# Tuning a minibinder against a pike immunoglobulin V-set protein

The target was an immunoglobulin V-set domain-containing protein from Esox lucius.

Target sequence: MPIVGSLKTCQYYGALGGTVYLRLVTDDIENTDINLKKDPSGKSIDLFRRKNKTNFINEAIKSRSEFFINNGTLKISNIERSDAGEYSSETFNSSGISLTCIRFQLSIEGKYPTFCSFN

Starting minibinder sequence: ERANMVQFPLELDGEEYHVIFFRKDGKIKYDVIGDDVSPEIAARLLRKLMKNERYRRILEAFIAQ

Computed backbone of the complex, before any changes:
């Protein structure tokens, strides 16, 4: 897979019934498009998309999630076991050029620090 | 492969917050994520983080990279 932007990998942890905060974008948040998918290696599911300042949240998480524009974070509450697994998030500038690509794993094992690195 | 971000879950007065440290432009910055974060809440969270021996060691290792 060709990668135009930077690649970042993260390990997130959540507690069953708890809350996780996913940091999807850090710079120029208002003008950055976002595509968050679950199970990107399989039958991927679009969970959250931001395009042209319009947000879409998949019905699977809509009632228990909120995007915070001021810090580029997606909050997901009432974490379920089915939330565990692999995710990918890609950001794009207003010209459609890919800026970052983040792959992360969410484990339902309790509250632990999240670590991310570039490869 | 060096970590470029660490994120710590913390609780203050029954509310959950996350403190994020990350590298940007050769510098370490932080942010506090949660509902209605004030400078006072941020300061209390940082103090609580530094009193947690495991969290403090992780942060120190991250800074030293």

All structures and binding outcomes described here were computed, and none was measured.

## The binder's N-terminal segment

The first variant carried A3Y, in the binder's opening loop. The starting design could not be placed reliably on the target, so A3 had no assignable contacts. With A3Y in place, predicted binding rose sharply. Y3 lay against the target's F115 and C116, suggesting that a side chain larger than alanine helped seat this end. The variant became the baseline, the best design so far and the parent of the next.

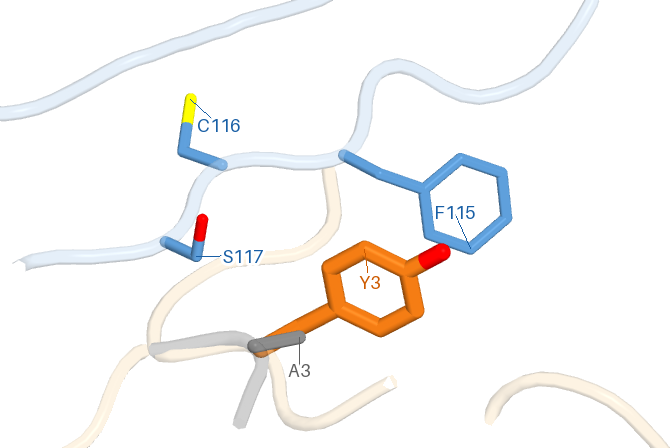
A3Y beside target F115, C116 and S117, with the old side chain gray, the new one orange and target residues blue. Each close-up shows one of several predicted models, with close polar atoms joined by dashes; the text follows the consensus of the predictions, so the two can differ.

M5V altered a first-strand methionine that touched the target's C116 and shared a backbone hydrogen bond with it. The computed verdict was a loss, and M5 stayed. Valine kept both interactions, but binder N4 lost touch with target S117. The shorter, branched side chain may have shifted the strand.

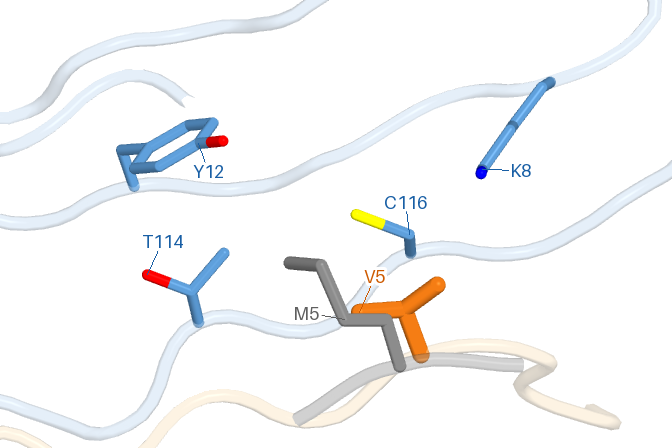
M5V with target K8, Y12, T114 and C116.

## The central strands and nearby loops

I20M and F22Y, in the second strand, came with I33L in the third. I20 had rested on target R23, F22 had grazed it, and I33 had met target Y21, N71 and T73. Following these mutations, the binder was predicted to bind far more tightly, and all three joined the baseline. M20 and Y22 both lay against target R23, while L33 kept only target Y21. Binder H18 gained a hydrogen bond to the target's T19 backbone, although binder D31 lost its salt bridge to target R23. The sheet may have settled into a better fit, but no single mutation could be credited.

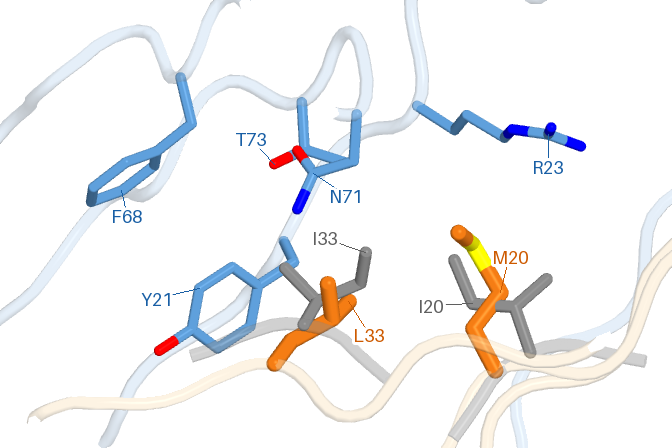
I33L and I20M with target Y21, R23, F68, N71 and T73.

E1S, R2K and Y3N rewrote the opening loop. E1 had brushed target S117, R2 had paired backbones with target F118, and Y3 had covered target F115 through S117. This variant roughly matched the baseline in modelled binding and was not kept. K2 preserved the backbone bond and N3 still reached target F115, so an aromatic ring at position 3 seemed dispensable here.

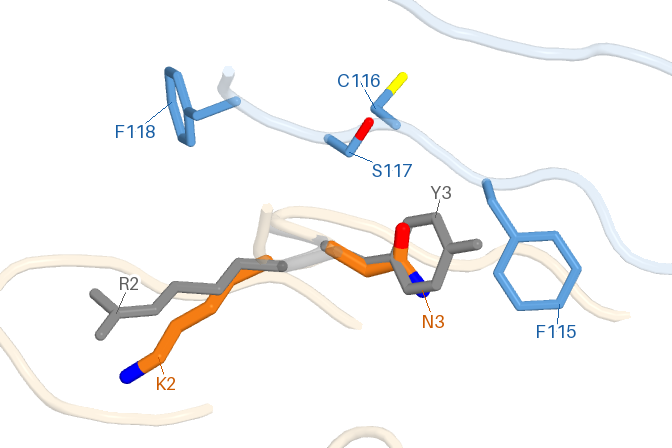
Y3N and R2K with target F115, C116, S117 and F118.

L33V shortened the leucine resting against the target's Y21. With valine in place, predicted binding fell steeply, so L33 remained. V33 touched target Y21, F68 and T73, but binder H18 lost its bond to target T19, and binder D35 came near the like-charged target E66. The shorter residue perhaps drew the sheet into a poorer position, despite touching more residues itself.

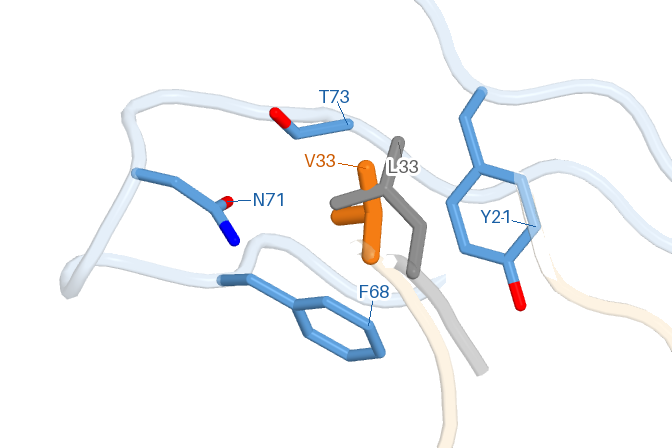
L33V with target Y21, F68, N71 and T73.

E15K, H18F and M20F all sat in the second strand. E15 had no lasting partner, H18 bonded to target T19 and touched target Y21, and M20 met target R23. The predicted verdict was a large loss, and the set was dropped. K15 stayed unengaged and both phenylalanines retained the old neighbours, but the hydrogen bond at position 18 disappeared. Phenylalanine lacks histidine's polar ring nitrogens, a plausible cause that this combination could not isolate.

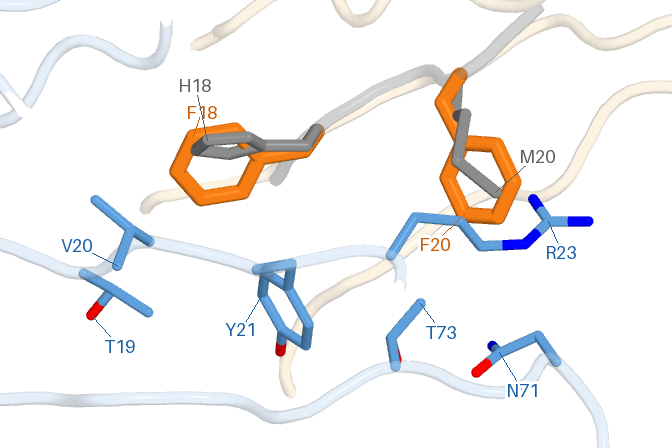
H18F and M20F with target T19, V20, Y21 and R23.

G34L added a side chain to a loop glycine that only skimmed the target's Y21. Following this mutation, the binder was expected to bind much less tightly, and glycine stayed. L34 reached target Y21 and F68, while binder E16 and H18 both lost their hydrogen bonds to the target's T19 backbone. The added bulk probably levered the second strand away.

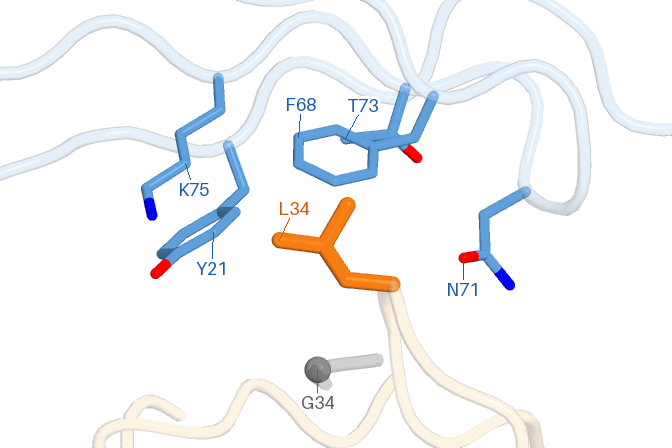
G34L near target Y21, F68 and T73, with the old binder laid onto the new pose.

The next variant combined V6N, Y22I and G34A. First-strand V6 had contacted target F115, Y22 had leaned on target R23, and G34 had skimmed target Y21. It fell far short of the baseline in predicted binding and was discarded. No reliable bound arrangement emerged, so contacts could not explain the result. Replacing G34 again was one suspect, as was losing the ring at position 22.

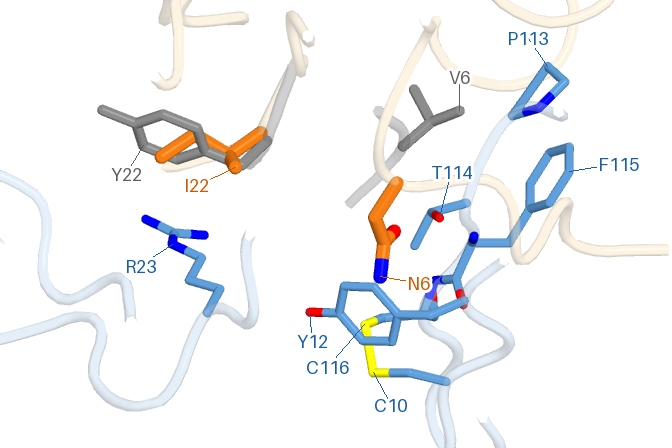
V6N and Y22I near target R23 and F115, with the variant laid onto the earlier design's pose.

## The loop before the second helix

N52H changed a loop residue with no persistent hold on the target. With histidine in place, predicted binding stayed about level, and N52 was retained. H52 found no steady partner either, which likely explained the indifference.

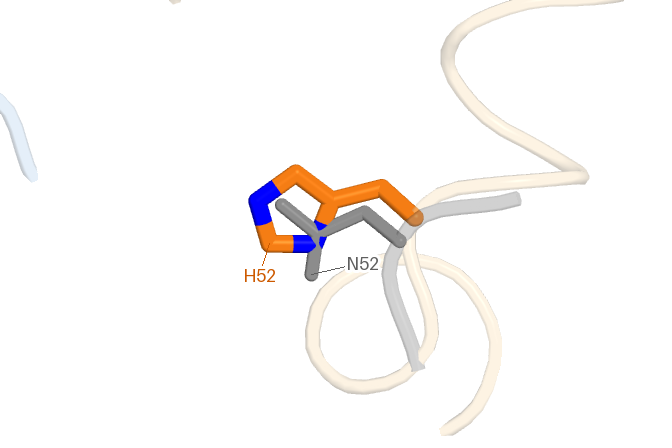
N52H, with no target residue close enough to be drawn.

## The first strand and its neighbours

N4D and V6A in the first strand came with R23F in the second. N4 had paired backbones with target C116 and touched target F118, V6 had met target F115, and the binder's own R23 had no regular contact. The computed verdict was a gain, making this the new baseline. D4 kept the old interactions and added a salt bridge to target K8, A6 still touched target F115, and F23 remained unengaged. Binder K24 lost a salt bridge to target D27. The new charge pair may have helped, though its effect was not isolated.

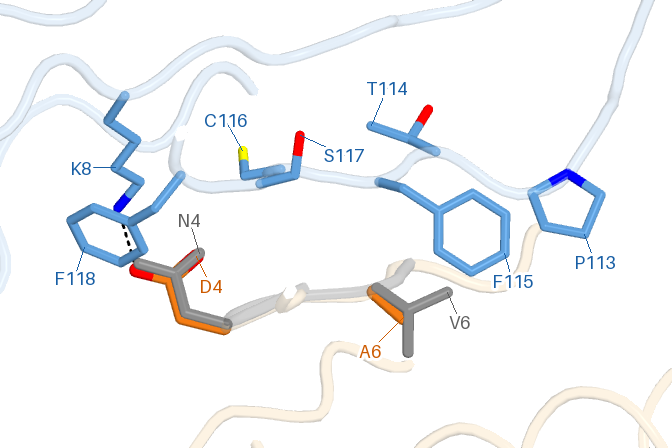
N4D and V6A with target K8, F115, C116 and F118.

D4F, Q7L and P9D changed the same strand. D4 had engaged target K8, C116 and F118; Q7 had hydrogen-bonded to the backbones of target Y21 and T114; P9 had nestled against target K111 and Y112. Following these mutations, the binder was predicted to bind far less tightly, and none was kept. The variant could not be positioned with confidence. Leucine cannot make glutamine's side-chain hydrogen bonds, and aspartate put a charge in place of proline's ring, but the cause remained uncertain.

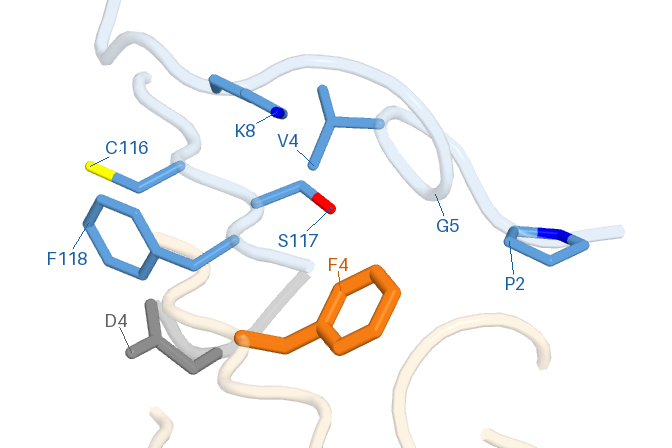
D4F with target K8, C116, S117 and F118.

D4E, F8I and E16Y came together. D4 had paired with target K8 and F8 had touched target P113, while second-strand E16 had bonded to the target's T19 backbone and formed a salt bridge with target K111. This variant underperformed the baseline in modelled binding and was set aside. E4 kept its salt bridge, but I8 made no lasting contact and Y16 merely rested on target K111. Binder H18 also lost its bond to target T19. The missing polar links and lost ring contact could each have contributed.

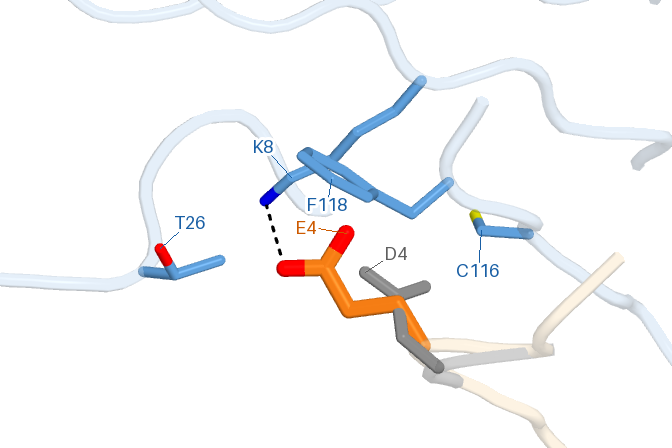
D4E with target K8, T26, C116 and F118.

## The third strand and second helix

L33Y enlarged the leucine, which in this baseline touched target Y21 and T73. With tyrosine in place, predicted binding dropped sharply, so leucine stayed. Y33 kept both neighbours, reached target N71 and hydrogen-bonded to target T73. Those contacts did not explain the loss, but together with L33V the result suggested a narrow tolerance for size and shape.

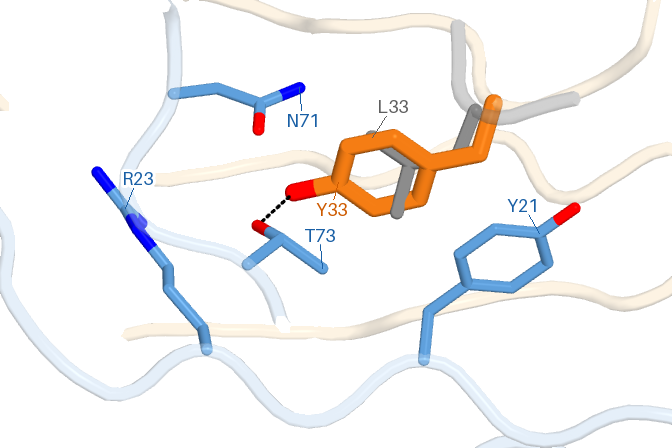
L33Y with target Y21, R23, N71 and T73.

A6K, K24R and I58Y spanned the first strand, second strand and second helix. A6 and I58 had both contacted target F115, and K24 had grazed target D27. The predicted verdict was roughly neutral, leaving the baseline unchanged. K6 still met target F115, R24 bonded to the target's T26 backbone, and Y58 lay against target P113. These sites appeared accommodating, unless opposing effects cancelled.

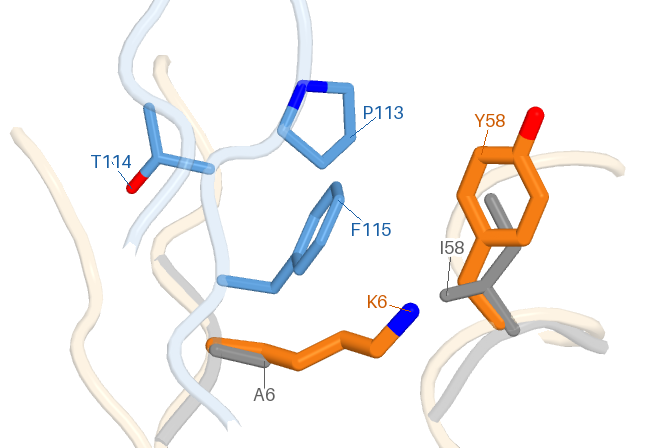
A6K and I58Y with target P113, T114 and F115.

## Around the target's K8 and T19

D4W replaced the aspartate that engaged target K8, C116 and F118. Following this mutation, the binder was expected to bind about as tightly as the baseline, which kept D4. W4 gave up those interactions and leaned on target S117, while binder Y3 left target F115 for target T26 and F118, pairing backbones with the latter. This rearrangement may have compensated, and the salt bridge to target K8 was evidently not essential in the model.

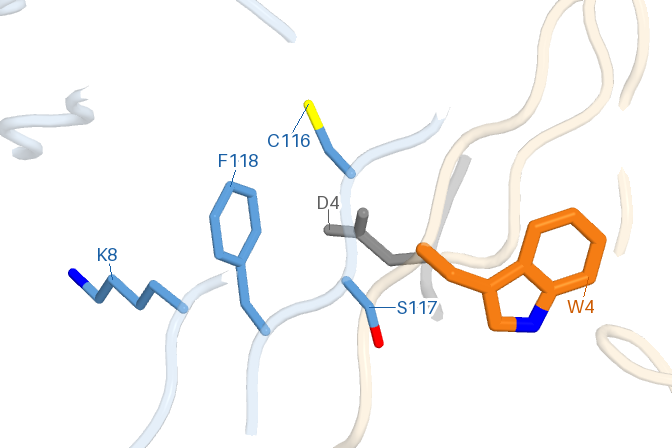
D4W with target K8, C116, S117 and F118.

D4Q, E16D and H18R altered polar contacts on two strands. D4 had paired with target K8, E16 with target K111, and both E16 and H18 had bonded to the target's T19 backbone. This variant trailed the baseline in predicted binding and was not adopted. Q4 lost the salt bridge, while D16 kept its own but let go of target T19. R18 bonded to the backbones of target Y13 and T19 but lacked histidine's contact with target Y21. Given the tolerance for D4W, the shorter reach at 16 or the lost ring at 18 seemed the likelier cause.

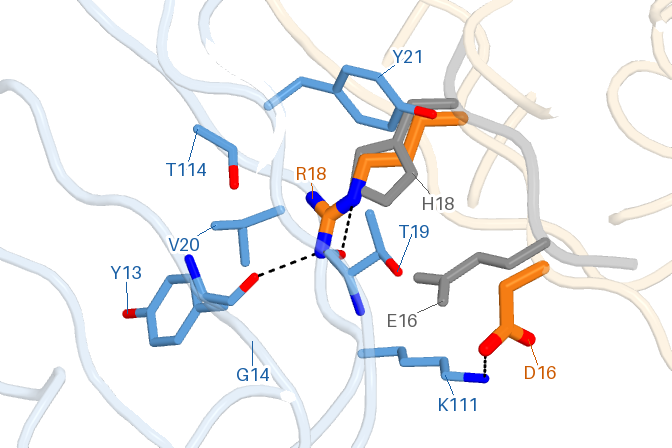
H18R and E16D with target Y13, T19, Y21 and K111.

## The whole interface

The best design carried A3Y, N4D, V6A, I20M, F22Y, R23F and I33L. It was predicted to bind far better than the start, with a confidently modelled interface.

Final sequence: ERYDMAQFPLELDGEEYHVMFYFKDGKIKYDVLGDDVSPEIAARLLRKLMKNERYRRILEAFIAQ

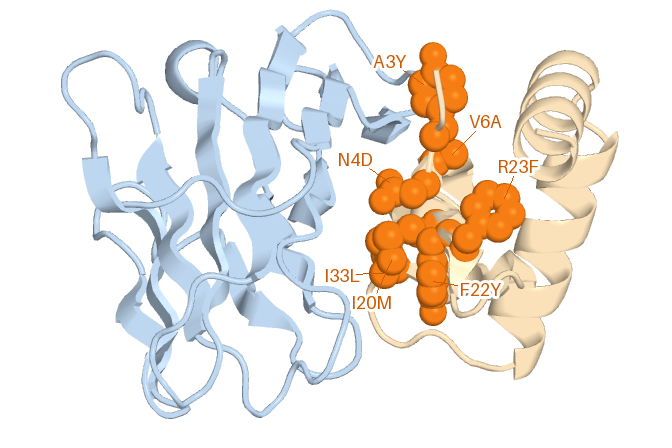
The final complex, with the target pale blue, the binder pale orange and side chains that differ from the start as orange spheres.

The predictions favored a binder whose residues 2 to 7 ran along the target's T114 to F118, held by backbone hydrogen bonds. They preferred tyrosine to alanine at binder position 3, though asparagine seemed tolerated, and methionine to valine at 5. Position 4 accepted aspartate or tryptophan, and position 6 appeared permissive. Binder Q7, F8 and P9 looked worth preserving, although they were changed only in combinations.

On the binder's second strand, the favored pattern was E16 and H18, polar side chains able to reach the target's T19 backbone, with M20 and Y22 against target R23. That evidence also came from grouped mutations. The clearest warnings lay beside target Y21, where the predictions favored leucine at binder position 33 and glycine at 34. They argued against shrinking or enlarging that leucine, adding bulk at that glycine, or gaining new contacts at the expense of the hydrogen bonds to target T19.